Designing an antibody against a DUF86 protein

A loop proline, set between a tyrosine and a histidine, marks the site on this DUF86 domain-containing protein from Bacteroidota. Beside it lies a hydrophobic helical patch bordered by charged side chains.

Target: MFPSNIELLKHILEEVSFVLSSTKEKDKTTVINDPVLSRAIVRSLEIIGEASAKVDPEFKILYPHIEWRKITATRNHLIHVYFGIDYDIVWDIIISKLPDLENDIAEIISAN

Starting antibody Fv: VH: EVHLQQSGPELVKPGASVKMSCKTSGYTYTDYLIHWMKQSHGKSLEWIGGINADNGKPTYNQKFKVRATLTVGRSSSTAYMDLRSLTSEDSAVYYCVREQADDGRTTIVWGAGTTVTVSS VL: DIVLTQSPGSLTVSLGQRATISCRASESLNLVKPTQMHWYQQKPGQSPKLLIYRASNLDFGIPARFNGSGSGTDFALTINPVEADDVATYFCQQIKTKPRTFGGGTKLEIK

The predicted pose of the binder on its target:
């Protein structure tokens, strides 16, 4: 057995916070066309998905308001081995999913 | 659609052991728990324990830990409970319950129960 | 262990009236966002049926006349209007801590 559930959540939070802070006050075109930032964001989303997949189902049941299945599935859908990244999906995740996820994860960590 | 099929009724003598089963059908998702509950006639429910359906890691109510063993057969999608050193106080209906988080809701499915009767 | 105290132990109401069942926890059932408490209905000879999950959310197929409310330590299940099909025993359950525990039950009957 490797990281605890709380250690996994801390790793998720680090990556979510990085993506949100790095894209703050930037528009979609600026983010997507930055070759360093866009790659860093995709890597962070991969780490978020992989860590989420390792969280125990017992823990997920206590916090079902987090969309555990969608977070894990998003990792699988971002990466087209031969055809590249769908940056419209990446941007939608940043704008519509990560802010709530950041708050939810931070609250869980502080309560434990 | 998820269904839980529990093994049939058991009539046993004091001191014996019983092993009951709970087979999940109609779904292949493995990120769930199987819980076992005891209900004596006319009384409330007691949680015996739960088991992770994927890795087989059990957790127990301390009251039952000495006498109960939870296991899973992953390839057969079947959970088992072995209850040992039975007394008349163990006469009850035993339910298996499947629980999982489902993106914003909690999904809970109950089996029909296995009746255990302990008589001399 | 978290003790759940249900009241009343039994309740007799007239058809069409409101029934209110109380569940009090020995410590807060709040966890971050969701309250870790469920309500079940059990008719004689049947397994429990989930009515309400996480204090206030109706399960699939449960009529809107069932309502769950409360937070922290004090919770209620309200049935309004009561129908003949509602004759059953009702249990609250907490899942915040292990062991998971249930209330003692409330038996609902129609006059």
């Amino acid at each position: 057995m490797f990281p605890s559930n709380i250690e996994l959540l801390k790793h998720i939070l680090e990556e979510v916070s990085f993506v949100l802070s790095s894209t703050k006050e930037k528009d979609k075109t600026t983010v997507i066309n930055d070759p360093v930032l866009s790659r860093a964001i995709v890597r962070s989303l991969e780490i978020i998905g992989e860590a989420s997949a390792k969280v125990d189902p017992e823990f997920k049941i206590l916090y079902p308001h987090i969309e555990w299945r969608k977070i894990t599935a998003t990792r699988n859908h971002l990466i087209h081995v031969y055809f590249g990244i769908d940056y419209d999906i990446v941007w939608d995740i940043i704008i519509s999913k990560l802010p709530d996820l950041e708050n939810d994860i931070a609250e869980i960590i502080s309560a434990n | 659609e998820v269904h839980l099929q529990q093994s049939g009724p058991e009539l046993v003598k004091p001191g014996a052991s019983v092993k009951m089963s709970c087979k999940t059908s109609g779904y292949t998702y493995t990120d769930y728990l199987i819980h076992w509950m005891k209900q004596s006639h006319g009384k409330s429910l007691e949680w015996i324990g739960g088991i992770n359906a994927d890795n087989g890691k059990p957790t127990y109510n301390q009251k039952f830990k000495v006498r109960a063993t939870l296991t899973v057969g992953r390839s057969s999608s079947t959970a088992y409970m072995d209850l040992r050193s039975l007394t008349s106080e163990d006469s009850a209906v035993y339910y298996c319950v499947r629980e999982q988080a489902d993106d914003g809701r909690t999904t809970i499915v109950w089996g029909a129960g296995t009746t255990v009767t302990v008589s001399s | 262990d978290i003790v759940l105290t249900q009241s009343p132990g039994s309740l007799t109401v007239s058809l069409g009236q409101r029934a209110t069942i109380s569940c009090r926890a020995s410590e807060s059932l709040n966890l971050v966002k969701p309250t870790q408490m469920h309500w079940y209905q059990q008719k004689p000879g049947q397994s429990p049926k989930l009515l309400i999950y996480r204090a206030s959310n109706l399960d699939f197929g449960i009529p809107a006349r069932f309502n769950g409310s409360g937070s922290g330590t004090d919770f209620a299940l309200t049935i309004n209007p009561v129908e003949a099909d509602d004759v059953a025993t009702y249990f609250c359950q907490q899942i915040k801590t292990k062991p998971r525990t249930f209330g003692g039950g409330t038996k609902l009957e129609i006059k």

H: and L: mark the antibody's heavy and light chains, and target residues have no prefix. Numbering is sequential along each chain. All structures and binding changes here come from computational prediction, and none is measured.

At the start, the heavy chain covers Pro57 to Ile61 and reaches past Pro64 to Arg69, while the light chain's first binding loop, CDR-L1, lies along Leu62 to His65. Each mutant is compared with the working design, the best so far.

1. H:Arg105 to Leu with L:Leu31 to Ile leaves predicted affinity about level, and neither is kept. Isoleucine rests on Leu62 and Tyr63 as leucine does, and H:105 only grazes Pro64 either way. H:Tyr27 loses its hydrogen bond to Arg69, apparently at little cost.

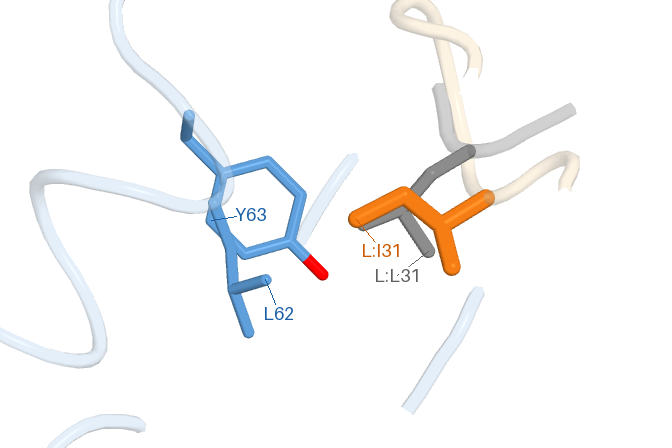
L:Leu31 to Ile beside Leu62 and Tyr63, with the old side chain gray, the new one orange and target residues blue. In every panel, a dashed line is a polar contact in that particular model; the discussion ignores those that don't recur across predictions.

2. H:Tyr27 to His with H:Asp103 to Pro ranks worse. The mutant has no reliable modelled pose, so its contacts are unknown. In the working design, H:Tyr27 hydrogen-bonds to Arg69, and H:Asp103, in CDR-H3, to the backbone of Trp68, Arg69 and Lys70. Proline has no side-chain acceptor, making it the likelier culprit.

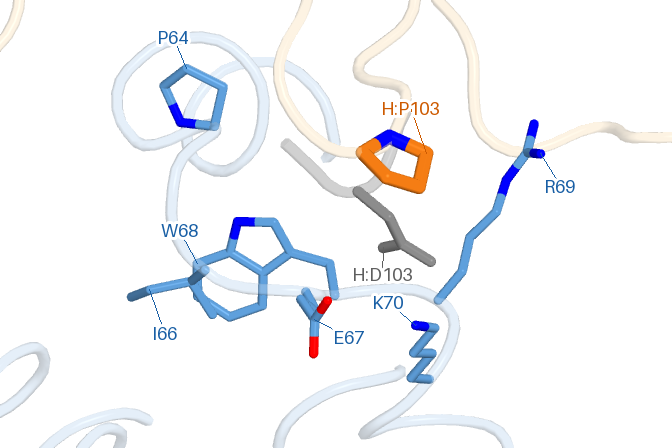
H:Asp103 to Pro near the target stretch from Glu67 to Lys70.

3. With L:Pro34 to Val and L:Asp59 to Ala, predicted affinity rises, and both enter the working design. Proline merely brushes Leu62, Pro64 and His65, whereas valine settles against Pro64. L:59 makes no consistent contact in either form. Closer packing may explain the gain, though neither mutation is tested alone.

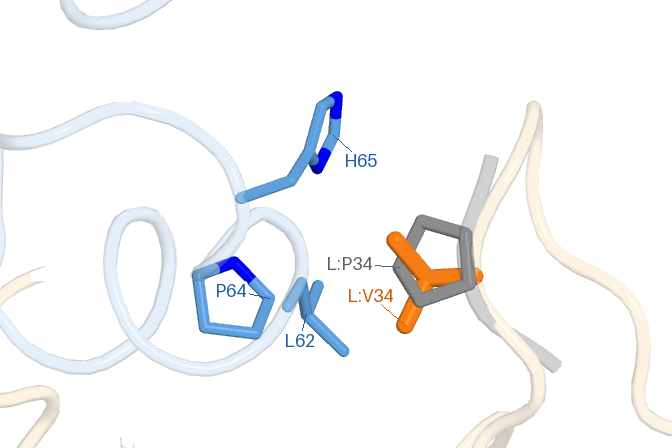
L:Pro34 to Val with Leu62, Pro64 and His65.

4. H:Leu33 to Phe plus H:Asp103 to Glu lowers predicted affinity. Leucine spans Pro57, Glu58 and Ile61, but phenylalanine keeps only Glu58. Glutamate, one carbon longer than aspartate, loses the backbone hydrogen bonds and just skims Lys70, suggesting that reach matters as well as charge. New packing of L:Ile95 on Leu62 does not compensate.

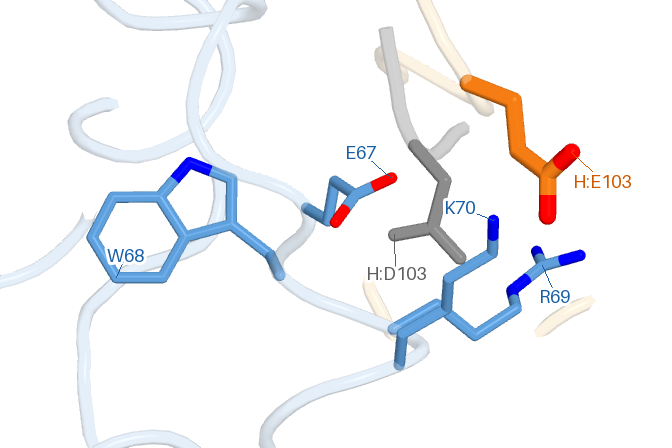
H:Asp103 to Glu beside Glu67, Trp68, Arg69 and Lys70.

5. The mutant combining H:Ala53 to Pro and H:Glu99 to Val ranks far worse. Valine still lies against Ile61, as glutamate does, and H:53 has no stable target contact before or after. The contacts do not explain the drop; either mutation might distort its loop.

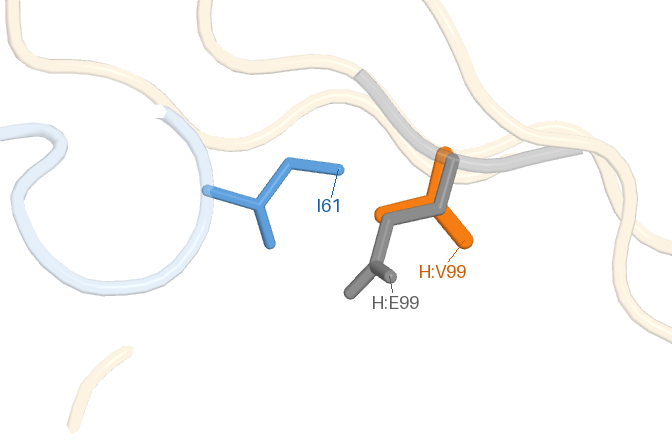
H:Glu99 to Val next to Ile61.

6. H:Arg105 to Glu with H:Thr106 to Pro ranks better, and both are carried forward. Neither new residue contacts the target steadily, and threonine's faint touch on Pro64 disappears. L:Val32 gains His65, but H:Gly104 loses its backbone hydrogen bond to Pro64, and H:Asp103 sits near the like-charged Glu67. These shifts offer no clear explanation, though proline may stiffen CDR-H3 in a useful shape.

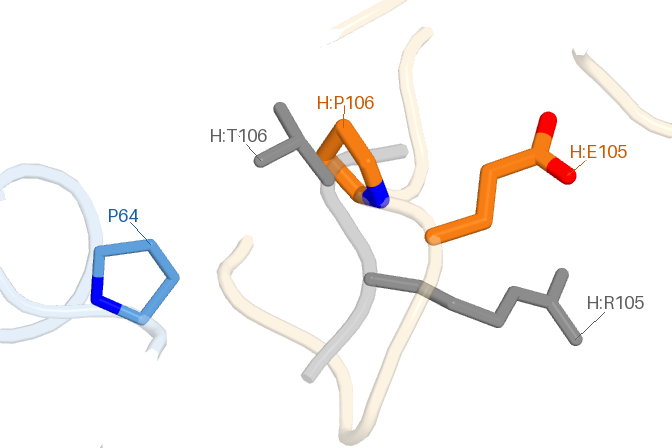
H:Thr106 to Pro and H:Arg105 to Glu, shown with Pro64.

7. After H:Tyr29 to His and H:Tyr32 to Asn, predicted affinity hardly moves, so the working design stands. Histidine leans on Arg69, which H:Tyr29 by now only grazes, and H:32 remains marginal against Pro57. These CDR-H1 positions seem peripheral.

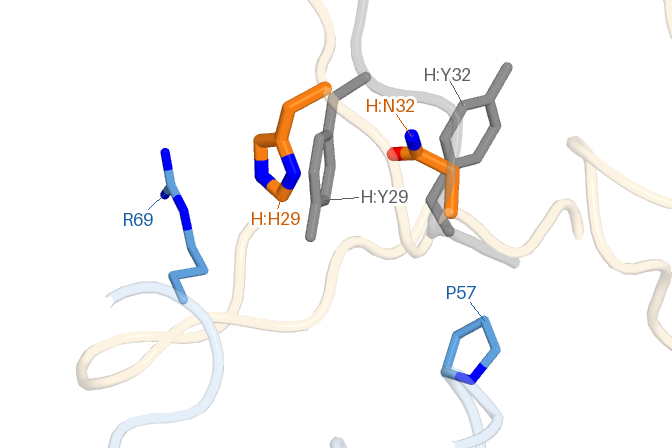
H:Tyr29 to His and H:Tyr32 to Asn, with Pro57 and Arg69.

8. Predicted affinity falls sharply with H:Glu99 to Ile and L:Val34 to Leu. The original residues pack against Ile61 and Pro64, respectively, but the mutant's pose is too uncertain to compare. Both mutants that put a branched hydrophobic residue at H:99 fare badly, which casts suspicion there, although each carries a second mutation.

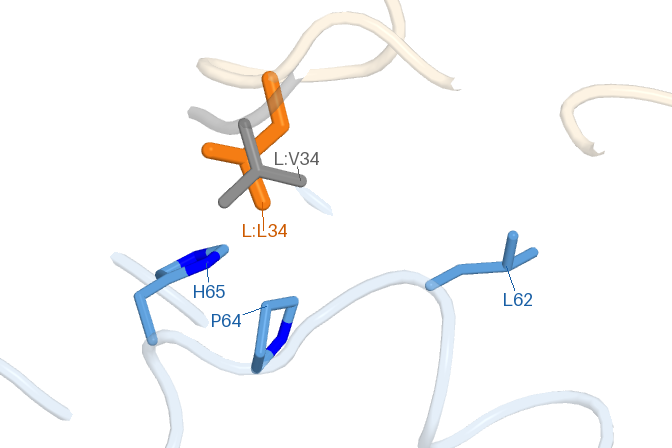
L:Val34 to Leu near Leu62, Pro64 and His65.

9. L:Val34 to Asn together with L:Gln36 to Leu raises predicted affinity, and the pair joins the working design. Asparagine keeps valine's contact with Pro64 and adds a hydrogen bond to His65, which L:Val32 stops touching. L:36 trades hydrogen bonds to the Ile61 and Leu62 backbone for packing on Leu62. A polar partner for histidine and a nonpolar one for leucine both make chemical sense, and either could drive the gain.

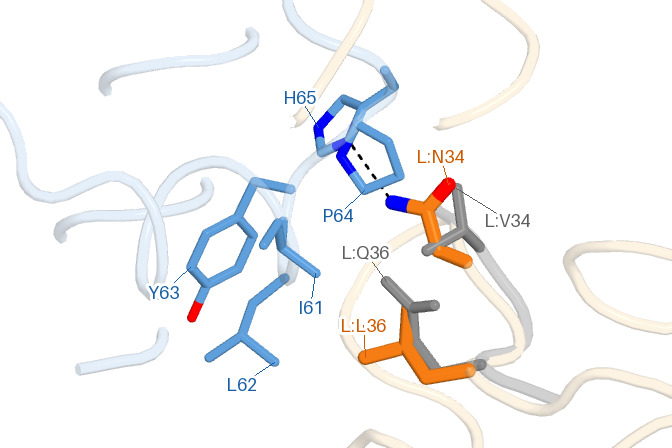
L:Val34 to Asn and L:Gln36 to Leu along Ile61 to His65.

10. H:Asp102 to Tyr with L:Arg54 to Thr ranks about the same and is set aside. The salt bridge from H:102 to Arg69 gives way to packing on that residue and a backbone-to-backbone hydrogen bond with Trp68. The shorter threonine nearly loses Pro64. Meanwhile H:Ala101 gains Trp68, H:Asp103 gains Lys70 and L:Leu36 gains Pro64, so losses and gains may cancel.

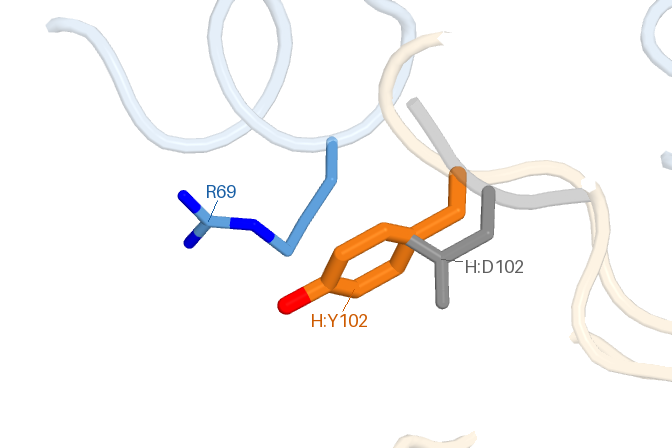
H:Asp102 to Tyr beside Arg69.

11. Pairing H:Asn52 to Ser with L:Leu36 to Ile makes predicted affinity fall. Serine scarcely reaches Pro57, where asparagine packs, while isoleucine preserves the Leu62 contact. Shortening H:52 is the more visible loss, but isoleucine's different branching could also matter.

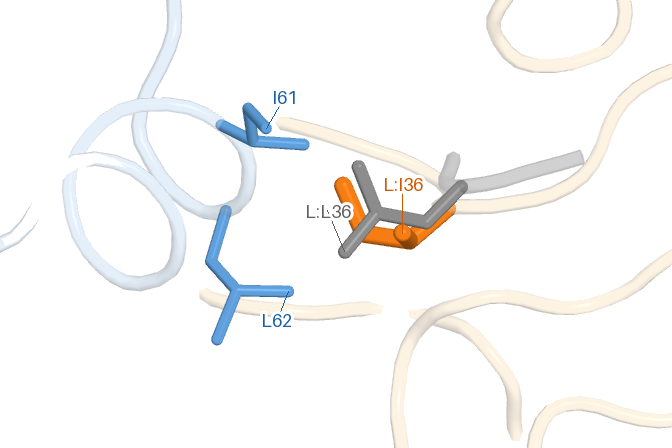
L:Leu36 to Ile with Ile61 and Leu62.

12. L:Leu31 to Phe and L:Lys33 to Tyr give a mutant that ranks worse. Phenylalanine retains Leu62 and Tyr63. Tyrosine keeps His65 and both packs against and hydrogen-bonds to Glu107, but lysine's salt bridges to Asp104 and Glu107 are gone. L:Val32 also shifts from Glu107 to His65. This acidic pair probably prefers a positive charge.

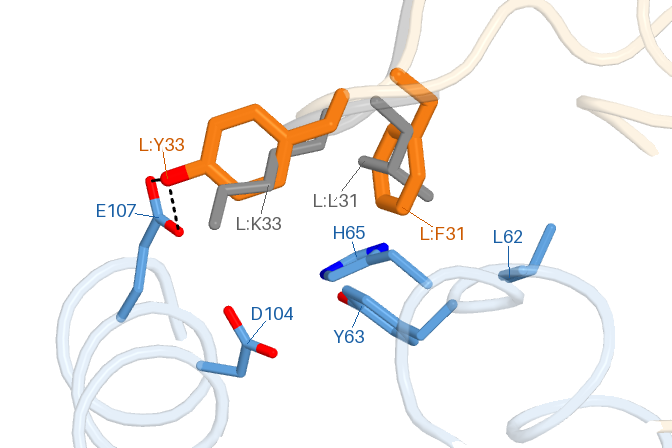
L:Lys33 to Tyr and L:Leu31 to Phe, with Leu62, Tyr63, His65, Asp104 and Glu107.

13. L:Leu31 to Lys with L:Arg100 to Trp brings a large fall in predicted affinity. Lysine still lies on Leu62 and Tyr63, and tryptophan packs against Ile61, which arginine hardly reaches. No lost contact accounts for the result. A charge on the hydrophobic patch, or crowding by tryptophan, might be responsible.

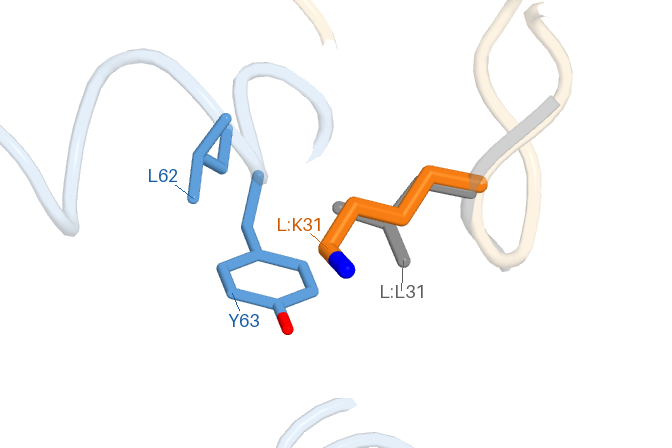
L:Leu31 to Lys against Leu62 and Tyr63.

14. With H:Asp103 to Tyr and L:Leu31 to Thr, the design ranks worse. Tyrosine lies against His65 and Glu67 and makes none of aspartate's backbone hydrogen bonds. The smaller threonine loses Tyr63 and only brushes Leu62. Both losses plausibly contribute.

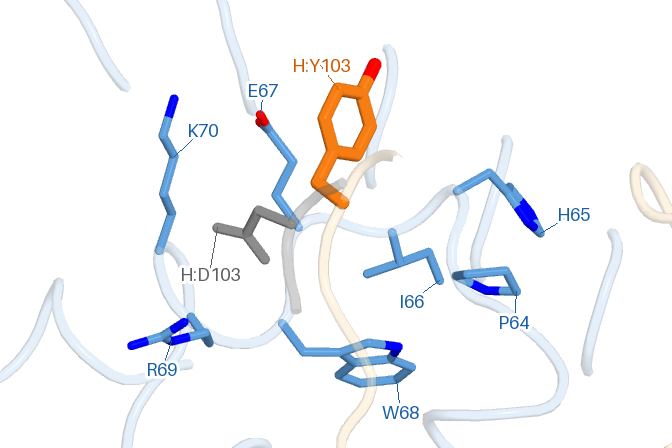
H:Asp103 to Tyr beside the target stretch from Pro64 to Lys70.

The best design is mutant 9, which ranks far better than the start and has a confidently predicted interface. It carries H:Arg105 to Glu, H:Thr106 to Pro, L:Pro34 to Asn, L:Gln36 to Leu and L:Asp59 to Ala.

Final design: VH: EVHLQQSGPELVKPGASVKMSCKTSGYTYTDYLIHWMKQSHGKSLEWIGGINADNGKPTYNQKFKVRATLTVGRSSSTAYMDLRSLTSEDSAVYYCVREQADDGEPTIVWGAGTTVTVSS VL: DIVLTQSPGSLTVSLGQRATISCRASESLNLVKNTLMHWYQQKPGQSPKLLIYRASNLAFGIPARFNGSGSGTDFALTINPVEADDVATYFCQQIKTKPRTFGGGTKLEIK

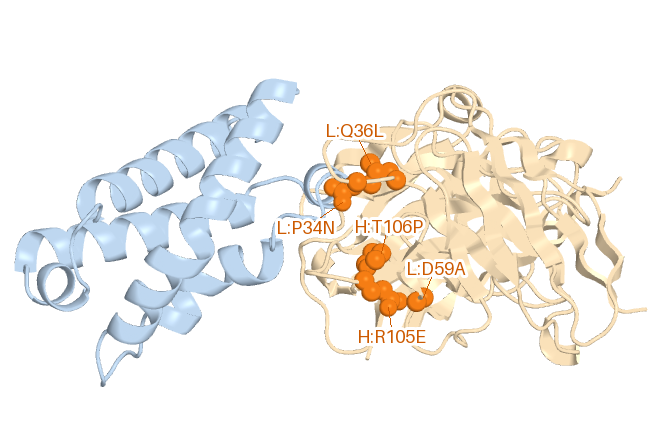
The final complex, target pale blue and antibody pale orange, with side chains that differ from the start as orange spheres.

What does this target want? Since mutations come in pairs, single-position preferences are inferences. The predictions favor aliphatic side chains on the hydrophobic patch: leucine or isoleucine at L:31 for Leu62 and Tyr63, leucine at L:36 for Leu62, and leucine at H:33 for Pro57. They favor asparagine at H:52 against Pro57, and at L:34 between Pro64 and His65.

Around the patch, they favor a short aspartate at H:103 for the Trp68 to Lys70 backbone, and lysine at L:33 for Asp104 and Glu107. Salt bridges from H:Asp31 to Lys60 and L:Lys98 to Glu58 are present at both start and finish but untested, while that from H:Asp102 to Arg69 appears replaceable.

The predictions argue against replacing H:Asp103, swapping H:Glu99 for valine or isoleucine, removing the charge at L:33, or putting a charged or small polar residue at L:31. Aromatic residues at H:33, L:31 and L:100 appear only in mutants that rank worse.